The binder, a nanobody, covered a lysine-rich stretch of β-strands and the neighbouring loops and helices on a bacterial RelE/ParE family toxin from a type II toxin-antitoxin system. All structures and binding effects described here were computed, not measured.

Target: MPWSIVEHRSFKRSYKRLSNPAKLATNEAIGKIANNPGIGKTKVGTLTGLSVYKFKFQGQLFLIGYTLDTEVRLVYLEDIGSHQNFYRDLSR

Starting nanobody: QVQLQESGGGLVQAGGSLRLSCAASGNINDDYEEGWYRQAPGKEREFVAGIFGSDTYYADSVKGRFTISRDNAKNTVYLQMNSLKPEDTAVYYCAADDLESQAEYWGQGTQVTVSS

Predicted starting complex, target first:
């Protein structure tokens, strides 16, 4: 059973700026995360439990940052980015 | 299976330069992101630079001083480090992420020491 999705304000802002094809690819990635939140990598050294799922679309790299609430099976989508600003706040 | 090997680390005075290399063995393709990370004693490992296709990414602390590049023929990623500071002292790790399988590969690390 897939996990429930909640979108942070930052994710909603970044998502709106995506092209329509990139939105569709992002929706597909969100579906994969909802079905198996373990597919992303928990960043080394973070205490927040931030996970990052990376995917390619049309030769471009996209990153989705998310956190989990395992008690209620909730994925909280924190942001999506395709460049270093997103990557700066994440450790591997 | 991918194996990564870093080289080019060493001791250098502040203001100096070094070039790190990361040679990959195995099948690297256009679904891989490659990058450099570093870890100083008592600190968490942190992102330094990444490369995917023609796009490059840098931590704010190294922008304008470090340049990541890739030689596809040699299956090698480089980190050119200029204007080195004592704060850059760390073990530098090369990493590769397979975006298709989500597999993550790491090198053994190479020590960079910047003396004041």
């Amino acid at each position: 059973m897939p996990w429930s999705i909640v979108e942070h304000r930052s994710f909603k802002r970044s998502y709106k700026r995506l092209s329509n094809p990139a939105k569709l690819a992002t929706n597909e990635a969100i579906g994969k995360i909802a079905n198996n939140p373990g597919i992303g990598k928990t960043k080394v050294g973070t205490l927040t439990g931030l996970s990052v799922y990376k995917f390619k679309f049309q030769g471009q790299l996209f990153l989705i940052g998310y956190t989990l609430d395992t008690e209620v099976r909730l994925v909280y989508l924190e942001d999506i980015g395709s460049h270093q600003n997103f990557y700066r706040d994440l450790s591997r | 299976q991918v194996q990564l090997q870093e080289s080019g680390g060493g001791l250098v005075q502040a203001g100096g330069s070094l070039r790190l290399s990361c040679a990959a063995s195995g099948n690297i393709n256009d679904d891989y992101e490659e990058g450099w990370y570093r870890q100083a004693p008592g600190k968490e490992r942190e992102f330094v630079a990444g490369i995917f296709g023609s796009d490059t990414y840098y931590a704010d602390s190294v922008k304008g001083r470090f340049t990541i590049s890739r030689d596809n023929a040699k299956n090698t990623v480089y980190l050119q480090m200029n204007s080195l500071k004592p704060e850059d002292t760390a073990v530098y790790y090369c990493a590769a992420d397979d975006l298709e399988s989500q597999a993550e590969y790491w090198g053994q690390g190479t020590q960079v020491t910047v003396s004041s």

Residues are numbered sequentially along each chain, not by an antibody scheme. Each design was made from, and compared with, the best one so far, called the parent sequence.

## Design 1

Phe52→Leu, Tyr58→Arg and Asp97→Phe came together. In CDR2, Phe52 had rested against target Lys56, Gln60 and Leu61, and Tyr58 had grazed Gln84. In CDR3, Asp97 had formed a salt bridge with target Lys54. Computed binding went down. Leu52 lost target Gln60, Arg58 stayed peripheral, and Phe97 lay against target Lys41 and Lys54 without pairing charges. No single mutation could be blamed.

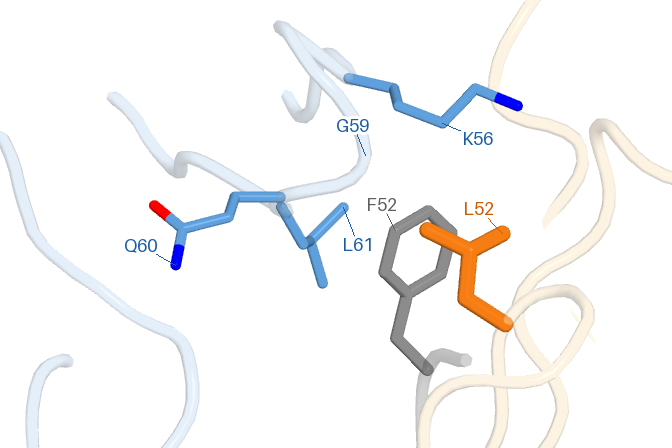
Phe52→Leu beside target Lys56, Gln60 and Leu61, with the old side chain gray, the new one orange and target residues blue. Throughout, dashed lines are the polar contacts of just the one model drawn; the discussion ignores those that don't recur across predictions.

## Design 2

Glu104→Met changed a CDR3 residue with no lasting target contact. It was predicted to be neutral and was not kept. Met104 leaned on target Lys41, which also gained a salt bridge from binder Asp97, but these contacts brought no evident benefit.

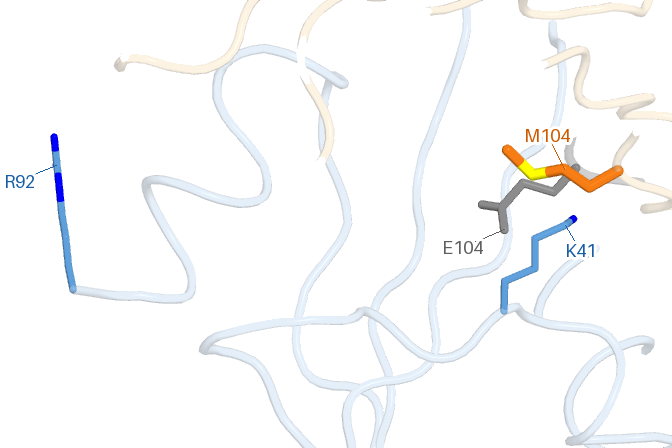
Glu104→Met with target Lys41 and Arg92.

## Design 3

Asp97→Gln removed the charge that had paired with target Lys54. The modelled interaction got stronger, and this became the parent sequence. Gln97 hydrogen-bonded to that lysine, and binder Glu33, already its salt-bridge partner, now also pressed against it. A second acid may have been unnecessary there, and a neutral amide generally costs less to bury.

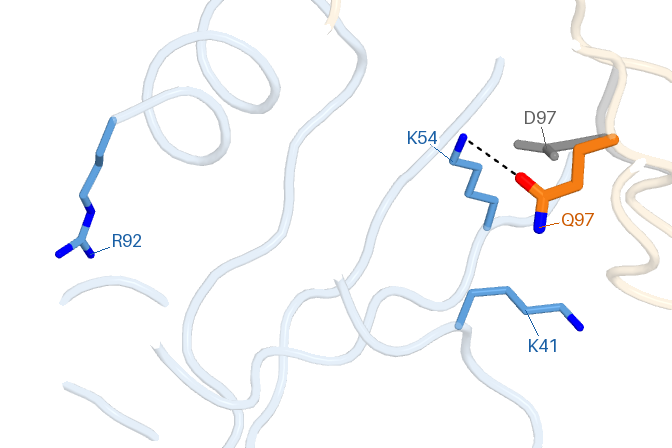
Asp97→Gln with target Lys41, Lys54 and Arg92.

## Design 4

Tyr57→Gln replaced a CDR2 ring that had lain against the target's helical His83, Gln84 and Tyr87. The mutation was predicted to be deleterious. Gln57 hydrogen-bonded to His83 and still met Tyr87 but left Gln84, while binder Gln97 lost its bond to target Lys54. In this background, the new bond apparently did not repay the losses.

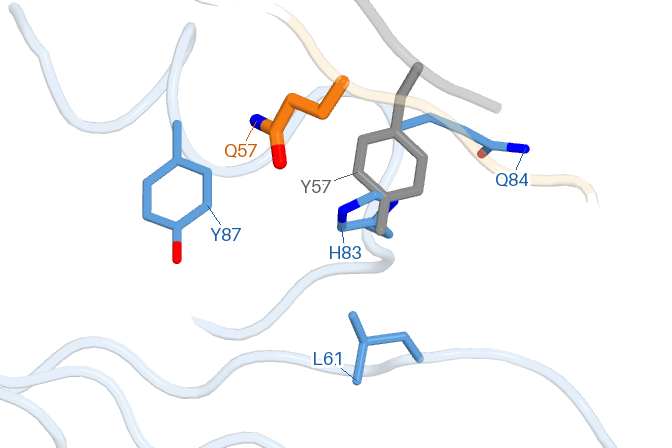
Tyr57→Gln with target His83, Gln84 and Tyr87.

## Design 5

This design combined Phe52→Leu, Tyr57→Phe and Gln102→Asp. The two rings had covered the patches around target Leu61 and His83, while Gln102 in CDR3 had touched target Tyr53 and hydrogen-bonded to the Lys54 backbone. Computed binding fell sharply, and the nanobody could not be placed reliably. Aspartate is shorter than glutamine and lacks its side-chain hydrogen-bond donor, so the backbone bond may have broken, though this mutation was not isolated.

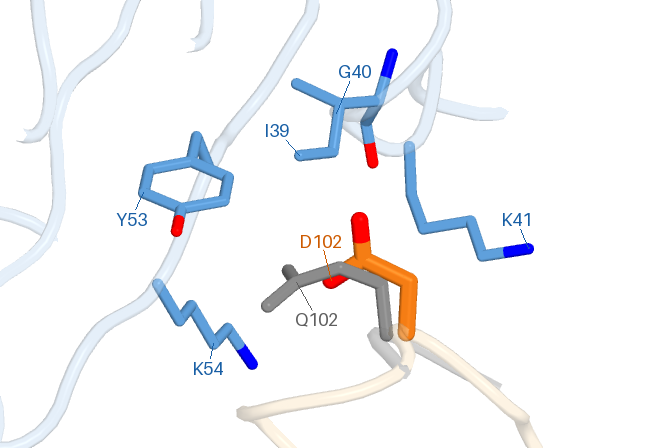
Gln102→Asp laid onto the parent sequence's pose, near target Ile39, Tyr53 and Lys54.

## Design 6

Gly53→Asp added an acid at a CDR2 position that had made no consistent contact. The modelled interaction weakened. Asp53 only brushed target Gly59. Framework residues Glu44 and Phe47 gained contacts, but binder Glu33 no longer pressed against target Lys54. The added charge may have been costly because it found no partner.

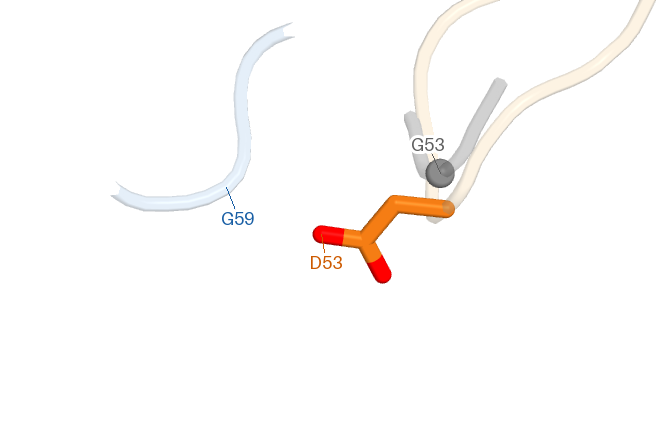
Gly53→Asp with target Gly59.

## Design 7

Asp31→Asn and Phe52→Tyr accompanied the reversion Gln97→Asp. Asp31 in CDR1 had paired with target Lys56, Phe52 had sat against Lys56, Gln60 and Leu61, and Gln97 had bonded to Lys54. Together they were predicted to be deleterious. Asn31 hydrogen-bonded to Lys56, Tyr52 additionally reached target Gly59, and Asp97 regained its salt bridge. Undoing design 3 plausibly contributed.

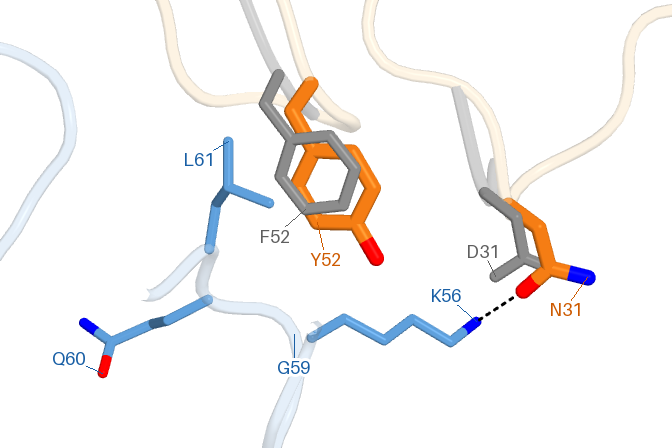
Phe52→Tyr and Asp31→Asn with target Lys56, Gly59, Gln60 and Leu61.

## Design 8

Phe52→Gln put a polar amide where the ring had met target Lys56, Gln60 and Leu61. Computed binding dropped. Gln52 merely skimmed Lys56 and Gly59 of the target, suggesting that Leu61 and the hydrocarbon stem of Lys56 preferred a nonpolar neighbour.

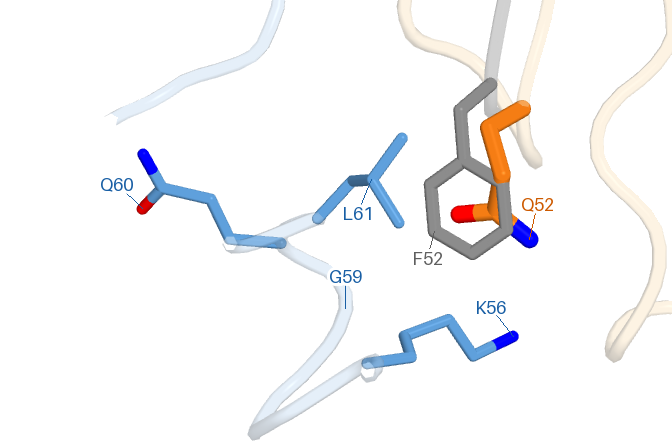
Phe52→Gln with target Lys56, Gly59, Gln60 and Leu61.

## Design 9

The mutations were Phe52→Asp, Ala59→Ile and Leu99→Pro. Phe52 and the CDR3 residue Leu99 had shared target Lys56 and Leu61, with Leu99 also reaching Lys54, while Ala59 had lightly touched Gln84. The modelled interaction became far weaker, leaving no trustworthy placement. Stripping hydrophobic cover from Leu61 was a possible cause, as was distortion of CDR3 by proline.

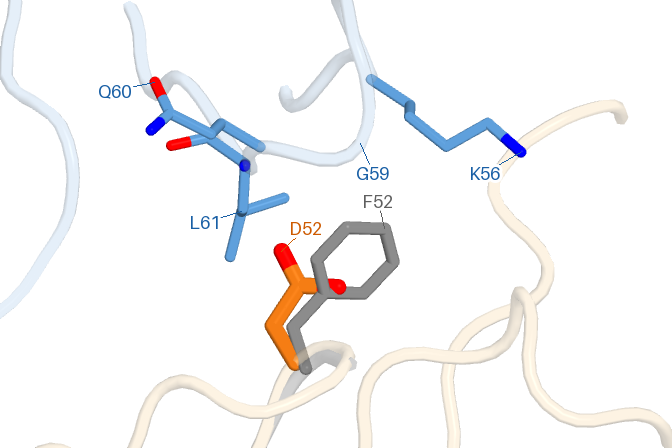
Phe52→Asp laid onto the parent sequence's pose, near target Lys56, Gln60 and Leu61.

## Design 10

Asp31→Asn, Phe52→Val and Tyr57→Gln altered the salt-bridge partner of target Lys56 and the rings over Leu61 and His83. Computed binding went up, and all three entered the parent sequence. Asn31 scarcely reached Lys56, while Val52 retained nonpolar contact with Lys56 and Leu61. Gln57 hydrogen-bonded to the target backbone at Leu61 and His83, and binder Asp30 gained a backbone hydrogen bond with Lys56.

Tyr57→Gln alone had been unfavorable, so context evidently mattered. The smaller valine may have let CDR2 settle where glutamine could reach both backbone sites.

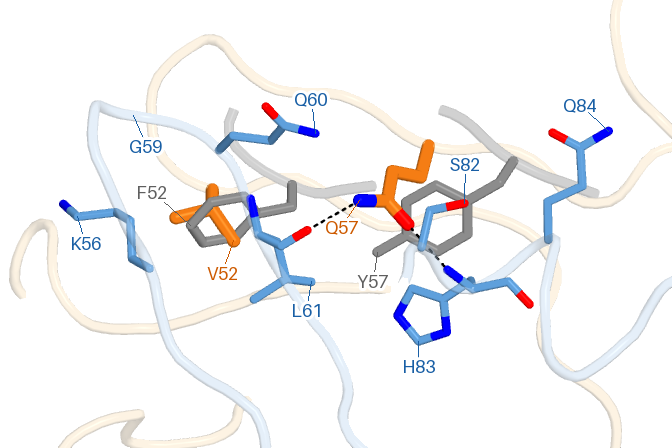
Tyr57→Gln and Phe52→Val with target Lys56, Leu61, Ser82 and His83.

## Design 11

Val52→Ala, Leu99→Phe and Gln102→Asn resized three side chains. Val52 and Leu99 had both touched target Leu61, and Gln102 had met Ile39, Tyr53 and the Lys54 backbone. The set was predicted to be strongly deleterious. No dependable complex emerged to explain why, although a close fit against the strands might tolerate such size changes poorly.

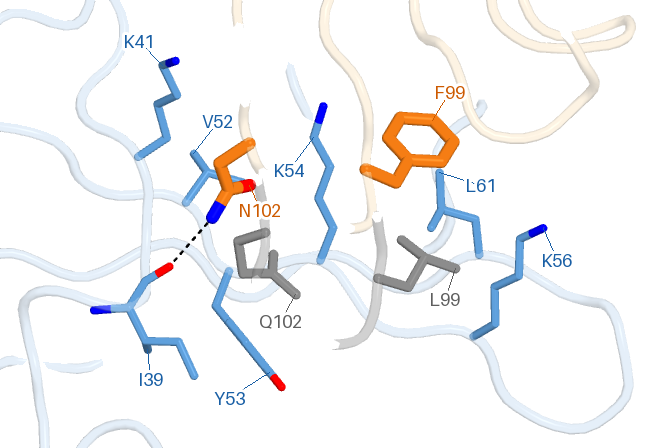
Gln102→Asn and Leu99→Phe with target Ile39, Tyr53, Lys54 and Leu61.

## Design 12

Asp55→Thr, Gln57→Tyr and Leu99→Thr all bordered target Leu61. Asp55 and Gln57 had hydrogen-bonded to its backbone, and Leu99 had rested against it and Lys54. Computed binding went down steeply. Thr55 bonded to the target's Gly59 backbone instead, Tyr57 kept the Leu61 bond but lost the one to His83, and Thr99 retained only Lys54. The looser hold around Leu61 probably outweighed a salt bridge gained between binder Asp60 and target Arg88.

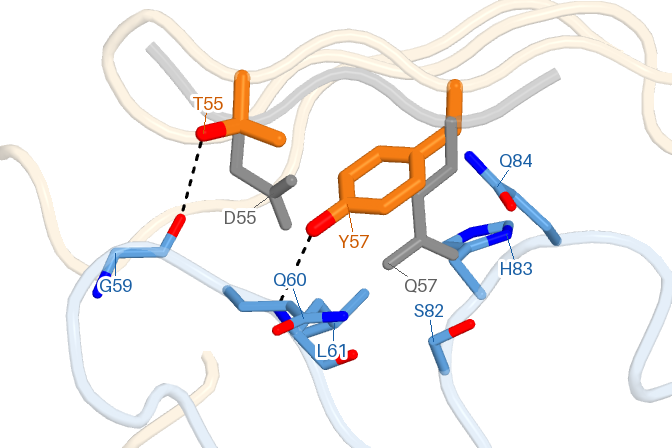
Gln57→Tyr and Asp55→Thr with target Gly59, Leu61 and His83.

## Design 13

Asp30→Trp, Asp55→Ser and Gln102→Arg replaced residues that had made backbone hydrogen bonds with target Lys56, Leu61 and Lys54, respectively. The modelled interaction got much weaker, and the binding geometry was uncertain. Arginine may have been repelled by the nearby target lysines, but its effect could not be separated from the others.

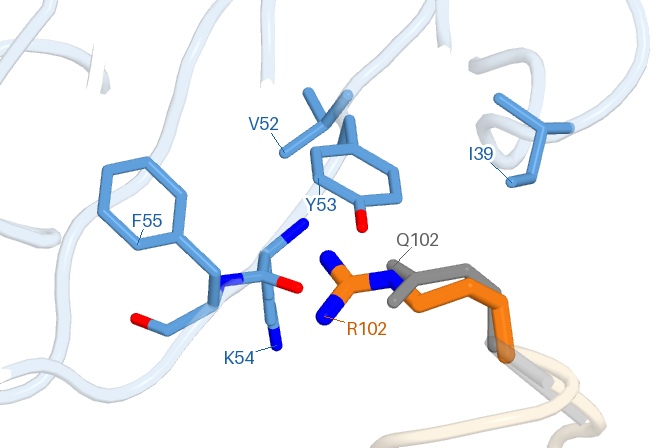
Gln102→Arg laid onto the parent sequence's pose, near target Ile39, Tyr53 and Lys54.

## Design 14

Asp30→Ser changed the CDR1 residue bonded to target Lys56. Computed binding stayed about level, so the parent sequence was retained. Ser30 made the same hydrogen bond through its backbone, which probably explained why the side chain mattered little.

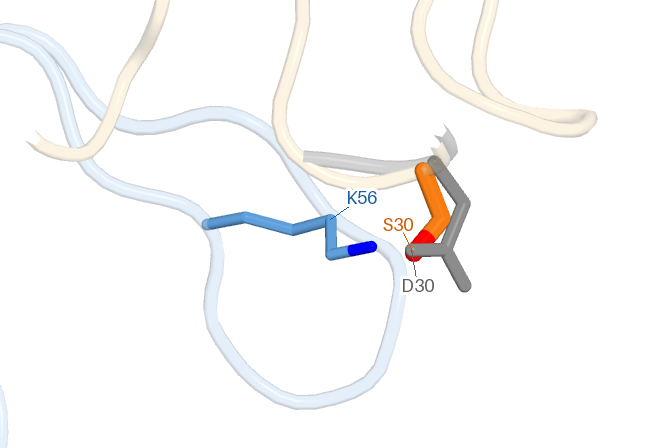
Asp30→Ser with target Lys56.

## Design 15

Gly53→Asp was tried in the newer parent sequence, where the glycine still had no stable contact. It was predicted to be beneficial and was carried forward. Asp53 nestled against target Lys56 and Gly59 and formed a salt bridge with the lysine, unlike in design 6. The mutations of design 10 may have made Lys56 available by shrinking binder residue 52 and removing the competing charge of Asp31.

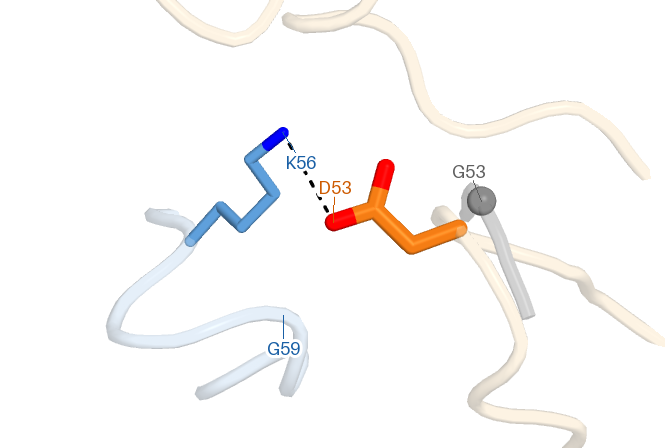
Gly53→Asp with target Lys56 and Gly59.

## Design 16

Gln57→Asn shortened the side chain that had linked the target backbone at Leu61 and His83. The modelled interaction grew weaker. Asn57 still touched His83 but bonded to the target's Gln84 backbone instead, and binder Asp60 lost its own bond to Gln84. Asparagine was probably too short to span the original sites.

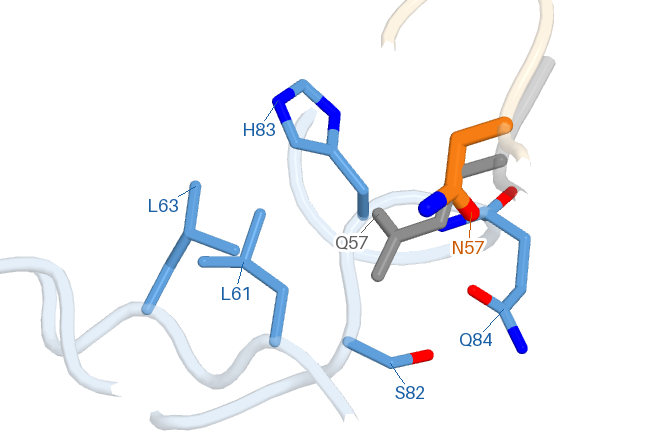
Gln57→Asn with target Leu61, Ser82, His83 and Gln84.

## The resulting nanobody

Design 15 was the best overall, with computed binding far above that of the start and a confidently predicted interface. It carried Asp31→Asn, Phe52→Val, Gly53→Asp, Tyr57→Gln and Asp97→Gln.

Final nanobody: QVQLQESGGGLVQAGGSLRLSCAASGNINDNYEEGWYRQAPGKEREFVAGIVDSDTQYADSVKGRFTISRDNAKNTVYLQMNSLKPEDTAVYYCAAQDLESQAEYWGQGTQVTVSS

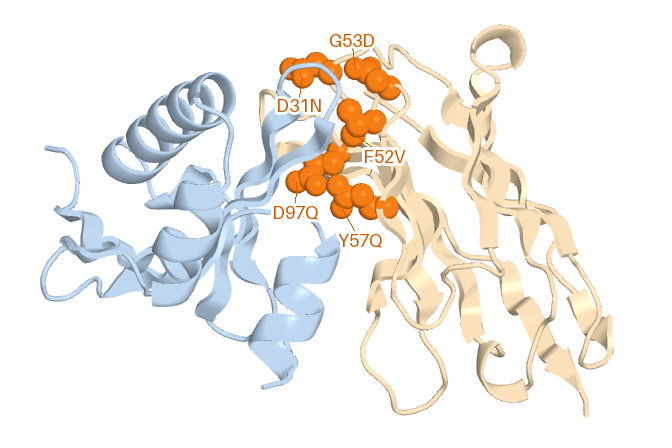
The whole final complex, with the target pale blue, the binder pale orange and side chains that differ from the start as orange spheres.

## What the target wanted

The predictions favored nonpolar cover for target Leu61, supplied by binder Val52 and Leu99, and glutamines at binder positions 57 and 102 that reached the target backbone. They also favored well-placed partners for the lysines: binder Asp53 for target Lys56, and binder Glu33 with a neutral Gln97 for target Lys54. Binder Asp30 and Asp55 added backbone hydrogen bonds, while framework Glu44, Phe47 and Asp60 extended the interface to target Thr46, His83 and Gln84.

The modelled results argued against a polar residue at binder position 52, a shorter amide at 57 and an acid at 97. Every design that altered Leu99 or Gln102 fared far worse, though always alongside other mutations. Gln57 and Asp53 were each disfavored when tried alone beside Asp31 and Phe52, and were favored only in designs that also carried Asn31 and Val52.